# Nanobody substitutions against a Pirellulales carboxypeptidase regulatory-like domain

The surface covered by this nanobody was a stretch of β-strands bordered by loops, where small glycine, alanine and serine residues lay beside longer arginine and methionine side chains. It belonged to a carboxypeptidase regulatory-like domain-containing protein from Pirellulales. All structures and effects on binding described here are a prediction model's presumably sensible estimates, and none was measured.

Target sequence: MTLGCSGSGGAGVTGKVTYNGAPVEKGSIAFHPVASGTPFGAPVENGEFKAEKATPGKYRTLVRGMRTDAKPPTREEAGDGPLTPSLDYIAEDAAGNSQEVEIAGNGQTIEIAITGAAVK

Starting nanobody: QLQLVESGGGLVQAGGSLRLSCTASGFVDVMGWFRQGPGKEREFVASIIWFGGYAYYADSVKGRFTISRDNAKNTLYLQMNSLKSEDTAVYYCAARWLSARGPSEDYEYWGKGTRVTVSS

Co-folded model of the target and the binder:
């Protein structure tokens, strides 16, 4: 098993995400560079994520949480635009979302606690 | 930067089927297919979000094409059935984060494309 952890040269970012104290069961996290660089991210499942091969730098995190009780819009309803607003219960400006973080590229772990409107 | 590599294009008779693949170098929220026929503008074909199998289709391909995604392999598929001569195009894999807003042409990452030719 020569390097199933070949990520030893390309460290990732792992972490946990909560909304109003509860794990975000399904969602995503994106790391958008503050100055220059390439966004990266990972799915969030059961409140956890693991993003592989993070490039060092300063990033703004954006967490999405996906509703299980809403029907997604049809293409006709959404048109050519993004198909996301009715599924996502976490506002971009919710407290704890859109935080700036420094990614060192060394396998760091972060925790993100978001608070906002009740789910539904 | 996220890389997208398409495969599976080729020549097929009208009424036939073809399956396109696109492998991404990492996770991204939304993957989709666009196409550009001879002398035409690039147009949306289908998109799919990483969770829940939420898939969206252009009216011209509904019922004939099926988009799917293998999240463990970061691989996107387009199963094209009942092909018509008007489906002849270069097919592009594209990807974006859910945080990206605007028209569908604002996808952030693009493959080089794979050519599909439907002969009568």
């Amino acid at each position: 098993m020569t390097l199933g952890c070949s990520g030893s040269g390309g460290a990732g970012v792992t972490g946990k995400v909560t909304y109003n104290g509860a794990p975000v069961e399904k969602g995503s996290i994106a790391f958008h560079p503050v100055a220059s660089g390439t966004p990266f991210g990972a799915p969030v499942e059961n409140g956890e994520f693991k993003a592989e091969k993070a490039t060092p730098g300063k990033y703004r995190t954006l967490v999405r949480g996906m509703r299980t009780d809403a029907k997604p819009p049809t293409r006709e309803e959404a048109g050519d635009g993004p198909l996301t607003p009715s599924l996502d219960y976490i506002a971009e400006d919710a407290a704890g979302n859109s935080q700036e973080v420094e990614i060192a590229g060394n396998g760091q772990t972060i925790e993100i606690a978001i608070t906002g409107a009740a789910v539904k | 930067q996220l890389q997208l590599v398409e495969s599976g294009g080729g020549l097929v008779q009208a009424g036939g089927s073809l399956r396109l693949s696109c492998t991404a170098s990492g996770f991204v929220d939304v993957m989709g297919w666009f196409r550009q026929g001879p002398g035409k503008e690039r147009e949306f074909v289908a998109s799919i979000i990483w969770f829940g199998g939420y898939a969206y289709y252009a009216d011209s391909v509904k019922g004939r094409f099926t988009i799917s995604r293998d999240n463990a392999k970061n691989t996107l598929y387009l199963q094209m059935n009942s092909l018509k001569s008007e489906d002849t195009a270069v097919y592009y894999c594209a990807a974006r984060w859910l945080s990206a807003r605007g028209p569908s042409e604002d996808y952030e990452y693009w493959g080089k494309g794979t050519r599909v030719t439907v002969s009568s």

Residues are numbered sequentially along each chain, without an antibody numbering scheme. At the start, the binder's first binding loop met the target through Phe27 and Asp29, its second through Trp50, Phe51, Tyr54 and Tyr56, and its third through Trp97, Leu98 and Ser104. Every substitution was in the binder, and each trial was built on and compared with the best design so far.

## Phe27→Met and Tyr54→Lys

Together, Phe27→Met and Tyr54→Lys were predicted to destabilize the complex severely. Phe27 had rested on the target's Ser28, Gly41, Ala42 and Pro43, and Tyr54 on its Pro72 and Leu87. The variant could not be placed reliably on the target. Losing aromatic packing at both patches was a plausible cause, although the trial could not separate their contributions. The starting design was kept.

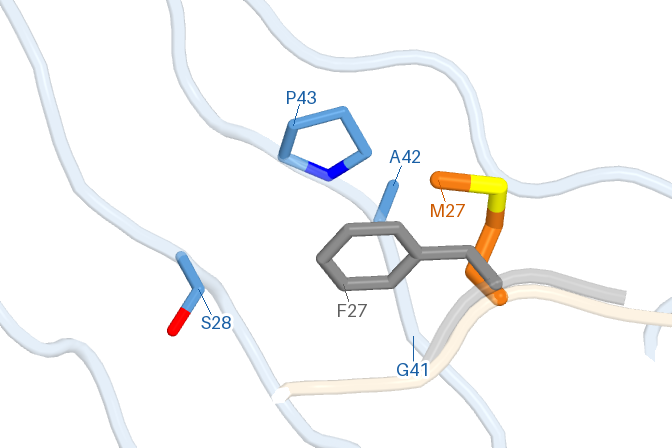
Phe27→Met, laid onto the earlier pose, with the old side chain in gray, the new one in orange, and target Ser28, Gly41, Ala42 and Pro43 in blue. Dashes in these pictures mark polar contacts in a single prediction; some don't hold up in repeat predictions, and the text doesn't count them.

## Trp50→Ser and Ala100→Arg

The pairing of Trp50→Ser with Ala100→Arg was predicted to stabilize the complex. Trp50 had covered target Gly27, Pro43 and Glu45, whereas serine only grazed Ser28. Ala100 had lacked a lasting contact, and arginine just reached target Arg64 and Glu92. Meanwhile, binder Phe51 gained packing on target Gly27 and Ser28, and binder Tyr54 on Met66. Removing the bulky indole may have let these rings settle, but neither substitution was tested alone. Both were carried forward.

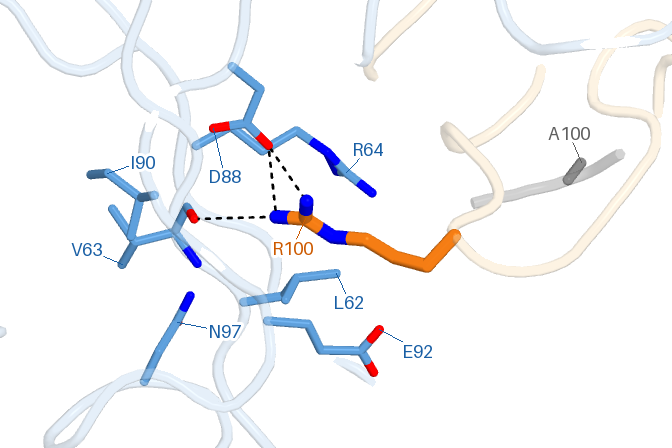
Ala100→Arg near target Arg64, Asp88 and Glu92, with the old binder laid onto the new pose.

## Asp29→Pro

Asp29→Pro was predicted to destabilize the complex. Aspartate had formed a hydrogen bond with target Ser28, while proline found no regular partner and the binder shifted. Proline has no side-chain group for such a bond and also restricts the backbone, either of which could have mattered. Aspartate stayed.

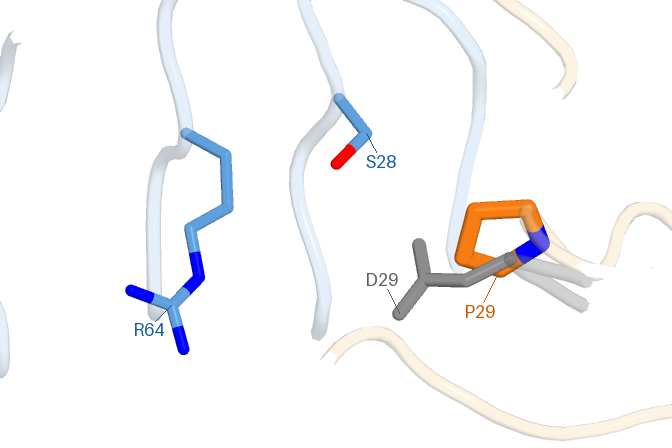
Asp29→Pro beside target Ser28 and Arg64.

## Asp29→Asn

A large destabilization was predicted for Asp29→Asn. The aspartate design had bonded to target Ser28, but the variant yielded no dependable binding arrangement and was dropped. Asparagine is similar in size but neutral, which suggested that negative charge was useful near target Arg64. Charge alone could not explain why proline, also neutral, had cost less.

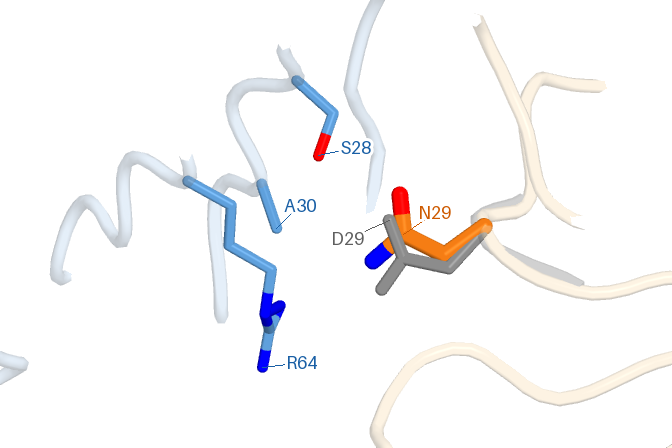
Asp29→Asn, superimposed on the earlier pose, with target Ser28, Ala30 and Arg64.

## Ser50→Ala

The complex was predicted to be less stable with Ser50→Ala. Serine's faint contact with target Ser28 disappeared, and the binder moved. The hydroxyl may have helped to shape the loop or suited its polar surroundings, but so light a contact explained little. Serine was retained.

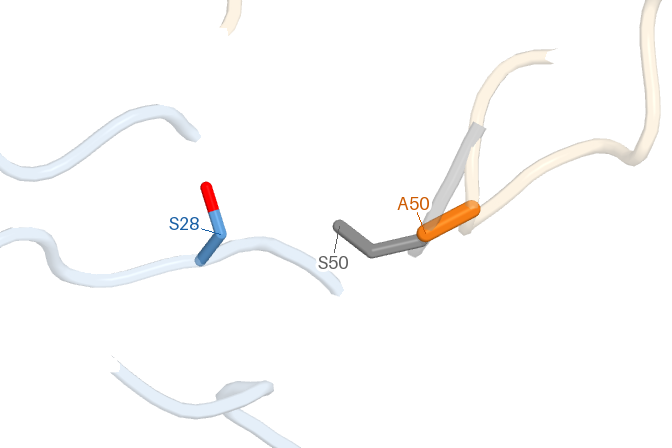
Ser50→Ala with target Ser28.

## Tyr54→Arg

Tyr54→Arg was predicted to destabilize the complex. Tyrosine had lain against target Met66, Pro72 and Leu87. Arginine kept only Pro72 from that group and added a hydrogen bond to the backbone of target Ala70. The new bond apparently did not make up for a broad ring covering nonpolar side chains, and the substitution was set aside.

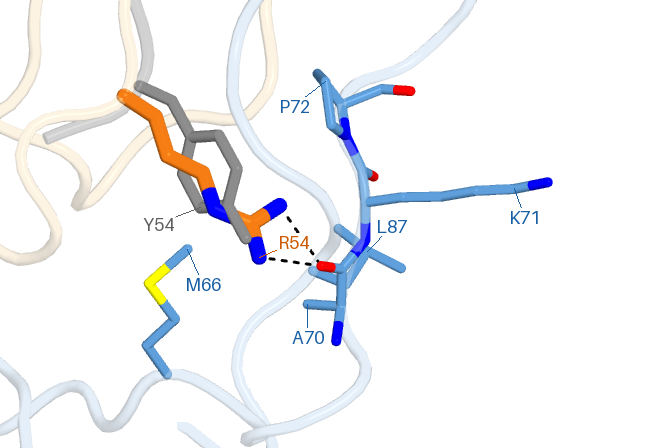
Tyr54→Arg among target Met66, Ala70, Pro72 and Leu87.

## Phe27→Ala

With Phe27→Ala, predicted stability fell sharply. The phenyl ring had covered target Gly41, Ala42 and Pro43, and without it the binder's position became uncertain. Small residues leave a strand's backbone open to a flat ring, and a methyl group was probably far too short to cover the same area. Phenylalanine remained.

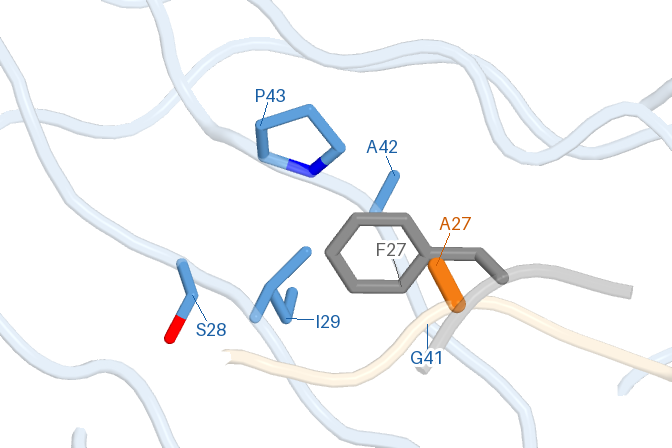
Phe27→Ala with target Ser28, Gly41, Ala42 and Pro43.

## Ser104→Leu

Ser104→Leu was predicted to leave stability essentially unchanged. In the best design so far, serine had no persistent target contact. Leucine reached target Gly81 and Pro82 as the binder shifted, but this added packing brought no evident net benefit, so it was not carried forward.

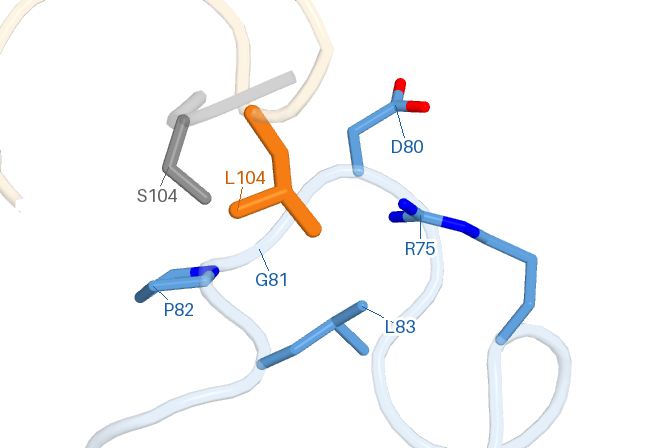
Ser104→Leu near target Asp80, Gly81 and Pro82.

## Asp29→Trp and Tyr109→Val

Combining Asp29→Trp and Tyr109→Val was predicted to destabilize the complex greatly. Asp29 had bonded to target Ser28, while Tyr109 had only skimmed target Pro39. No trustworthy pose emerged for the variant. Replacing a small acid with a bulky indole seemed the likelier cause, though the valine could also have contributed. Neither substitution was kept.

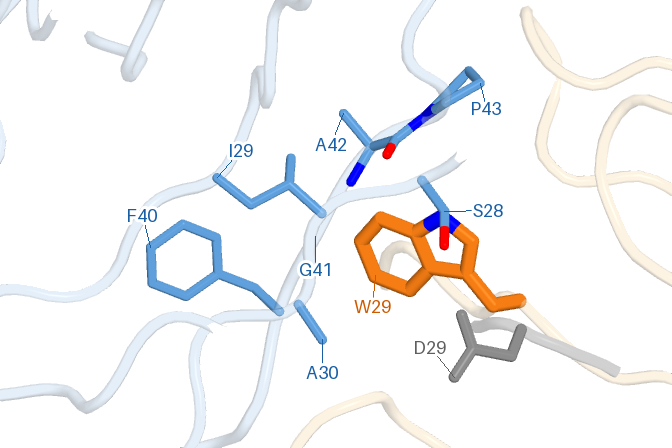
Asp29→Trp, overlaid on the earlier pose, with target Ser28, Ala30, Phe40 and Gly41.

## Phe51→Leu and Leu98→Ile

Phe51→Leu and Leu98→Ile were jointly predicted to destabilize the complex. Leu51 preserved phenylalanine's contacts with target Gly27 and Met66 but lost Ser28 and Arg64, and binder Tyr54 came away from Met66. Ile98 kept leucine's backbone hydrogen bond and packing with target Arg64, and also touched Thr84. The losses pointed toward reduced coverage at position 51, without isolating it. Both were discarded.

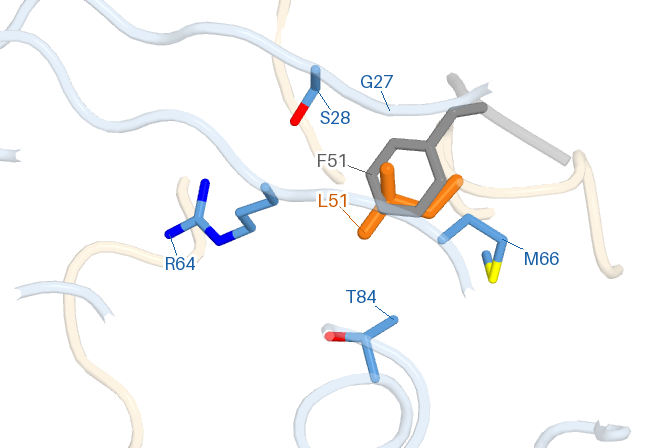
Phe51→Leu with target Gly27, Ser28, Arg64 and Met66.

## Tyr54→Leu

The prediction for Tyr54→Leu was a less stable complex. Where tyrosine had spanned target Met66, Pro72 and Leu87, leucine reached only Leu87, and the pose changed. Taken with the arginine trial, this suggested that the patch called for the breadth of a ring as well as nonpolar character. Tyrosine stayed.

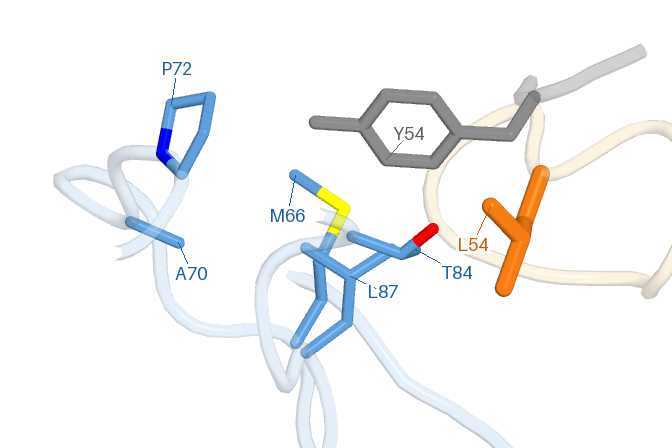
Tyr54→Leu among target Met66, Pro72 and Leu87.

## Asp29→Glu

Asp29→Glu was predicted to stabilize the complex. Glutamate preserved the hydrogen bond to target Ser28 and also packed against that residue, while binder Ile49 and Tyr56 gained contact with target Pro82. The extra methylene presumably gave the same negative charge a more comfortable reach. This variant became the best design so far.

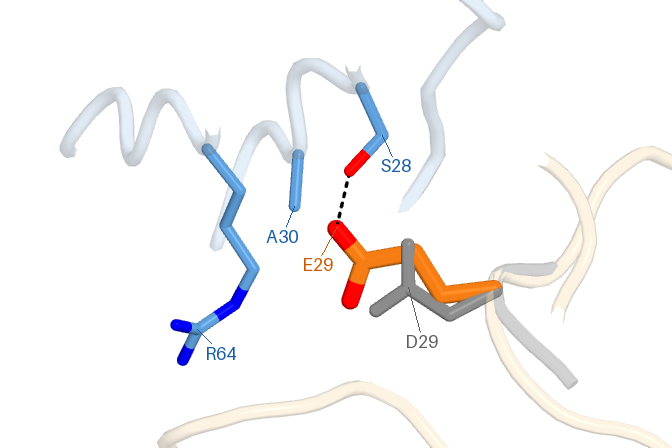
Asp29→Glu beside target Ser28, Ala30 and Arg64.

## Phe51→Met and Glu105→Trp

Little change in stability was predicted for Phe51→Met with Glu105→Trp. Methionine held on to target Gly27 and Met66 but gave up the ring's contacts with Ser28, Arg64 and Leu83. Glu105 had sat near the similarly charged target Asp80, and tryptophan packed against that residue instead. Relief of repulsion may have offset lost packing, or both effects may have been small. The pair was not adopted.

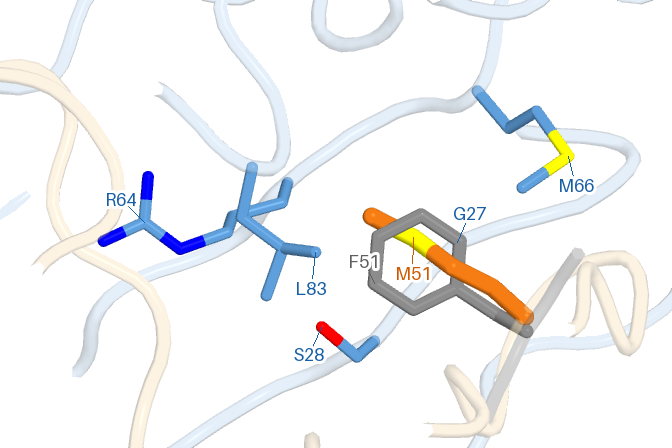
Phe51→Met with target Gly27, Ser28, Arg64, Met66 and Leu83.

## Leu98→Asp

Leu98→Asp was predicted to destabilize the complex. Leucine had packed against target Arg64 and Leu83, with a backbone hydrogen bond to Arg64, and aspartate exchanged these for a salt bridge to the arginine. As the binder shifted, its Val30 and Tyr56 engaged target Leu83, its Val30 and Ile49 left Pro82, and its Glu29 lost packing on Ser28. The charge pair probably failed to repay the lost contacts and the cost of drawing a carboxylate out of water. Leucine was retained.

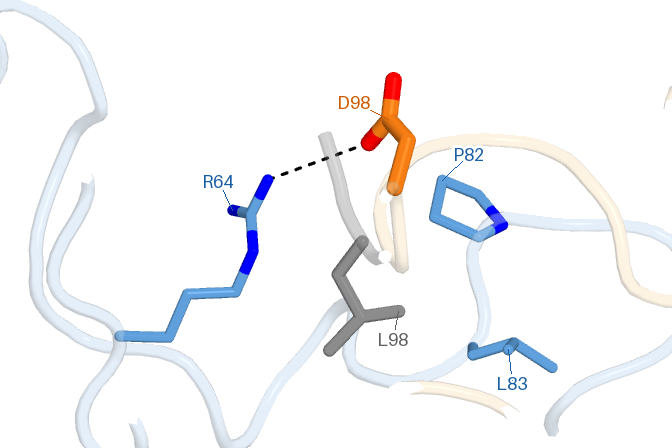
Leu98→Asp near target Arg64, Pro82 and Leu83.

## Gly26→Gln

A more stable complex was predicted with Gly26→Gln. Glycine had made no consistent contact, whereas glutamine formed a hydrogen bond with the backbone of target Pro39 and leaned on Phe40. The pose shifted, and binder Val30, Ile49 and Tyr56 lost contact with target Pro82. A long side chain that could both pack and bond apparently outweighed those losses, and Gln26 was carried forward.

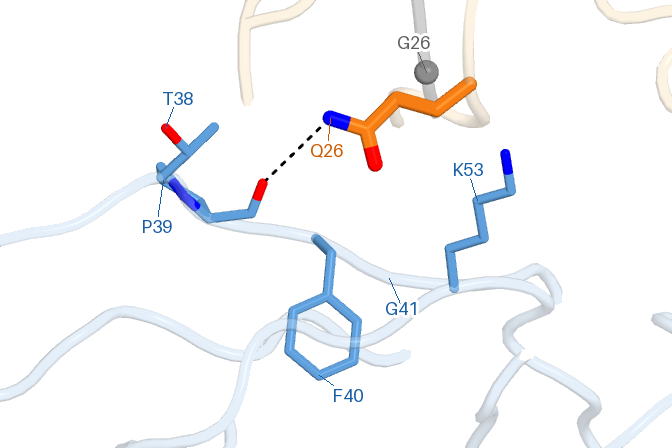
Gly26→Gln beside target Thr38, Pro39 and Phe40.

## Ser50→Thr and Gly102→Ser

Together, Ser50→Thr and Gly102→Ser were predicted to stabilize the complex. Ser50 had brushed target Ser28, but threonine had no lasting target contact, nor did position 102 before or after. The binder repositioned, bringing its Ile49 onto target Met66, while its Tyr54 and Tyr56 left Pro73 and Tyr56 also left Ala78. The contacts offered no clear explanation, though an indirect effect on loop shape was possible. Both substitutions were kept, with their separate contributions unknown.

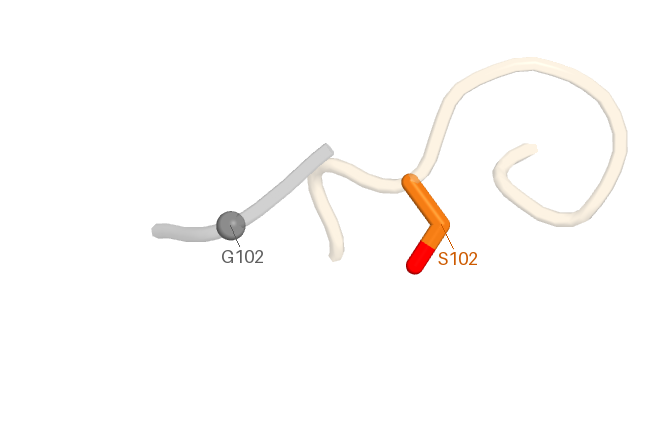
Gly102→Ser, with the old binder laid onto the new pose and no target residue near enough to draw.

## Trp97→Gln

Trp97→Gln was predicted to destabilize the complex severely. The indole had stretched across target Ala30, His32, Pro39, Phe40 and Gly41, and the glutamine variant had no convincing placement. A narrow, flexible, polar side chain probably could not replace a rigid surface bridging these strands. Tryptophan remained.

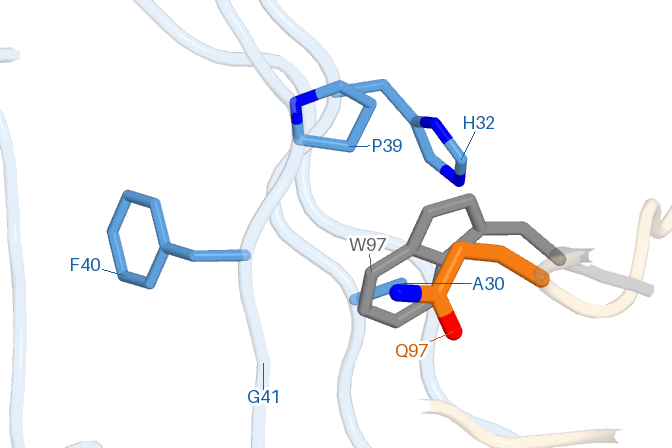
Trp97→Gln, superimposed on the earlier pose, with target Ala30, His32, Pro39, Phe40 and Gly41.

## Glu29→Tyr

For Glu29→Tyr, the predicted loss of stability was large. By this stage, glutamate formed a salt bridge with target Arg64 in addition to bonding and packing with Ser28. With tyrosine, the binding arrangement could not be established. Its hydroxyl can form hydrogen bonds, but the bulky, neutral ring was presumably a poor replacement for a carboxylate here. Glutamate was kept.

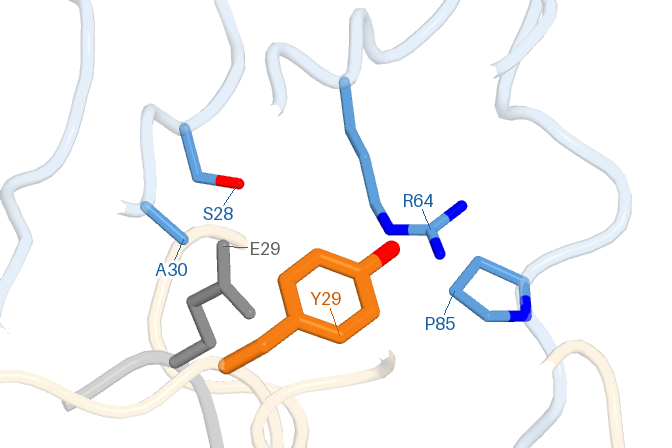
Glu29→Tyr with target Ser28, Ala30, Arg64 and Pro85.

## The resulting design and the target's preferences

The best design overall carried Gly26→Gln, Asp29→Glu, Trp50→Thr (by way of serine), Ala100→Arg and Gly102→Ser. It was predicted to form a far more stable complex than the starting nanobody, and its interface was modelled with confidence.

Final nanobody: QLQLVESGGGLVQAGGSLRLSCTASQFVEVMGWFRQGPGKEREFVASIITFGGYAYYADSVKGRFTISRDNAKNTLYLQMNSLKSEDTAVYYCAARWLSRRSPSEDYEYWGKGTRVTVSS

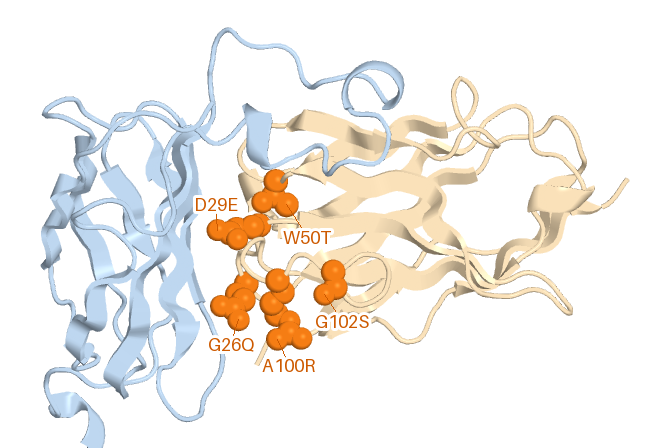
The whole final complex, with the target in pale blue, the binder in pale orange and the side chains that differ from the start as orange spheres.

The predictions favored broad aromatic side chains across this surface. Binder Phe27 covered target Ser28 and Gly41 to Pro43, and binder Trp97 covered Ala30, His32 and Pro39 to Gly41. Binder Tyr54 outperformed both arginine and leucine, and in the final complex it packed on target Met66, Pro72 and Leu87 while bonding to the backbones of Arg67 and Ala70. Binder Phe51, over target Gly27, Ser28, Pro43 and Met66, also appeared worth keeping, although it was only varied in paired substitutions.

Around these rings, the predictions preferred an acid at binder position 29, with glutamate ahead of aspartate, facing target Ser28 and Arg64. They also favored glutamine at 26 to reach target Pro39 and Phe40, and leucine over aspartate at 98 against Arg64. A small hydroxyl-bearing residue seemed to suit position 50, but Thr50, Arg100 and Ser102 each arrived with another substitution and earned no individual credit.

The changes to avoid, according to the predictions, were removing the rings at binder positions 27, 54 and 97, placing a neutral residue at 29, and trading established nonpolar packing for an isolated hydrogen bond or salt bridge.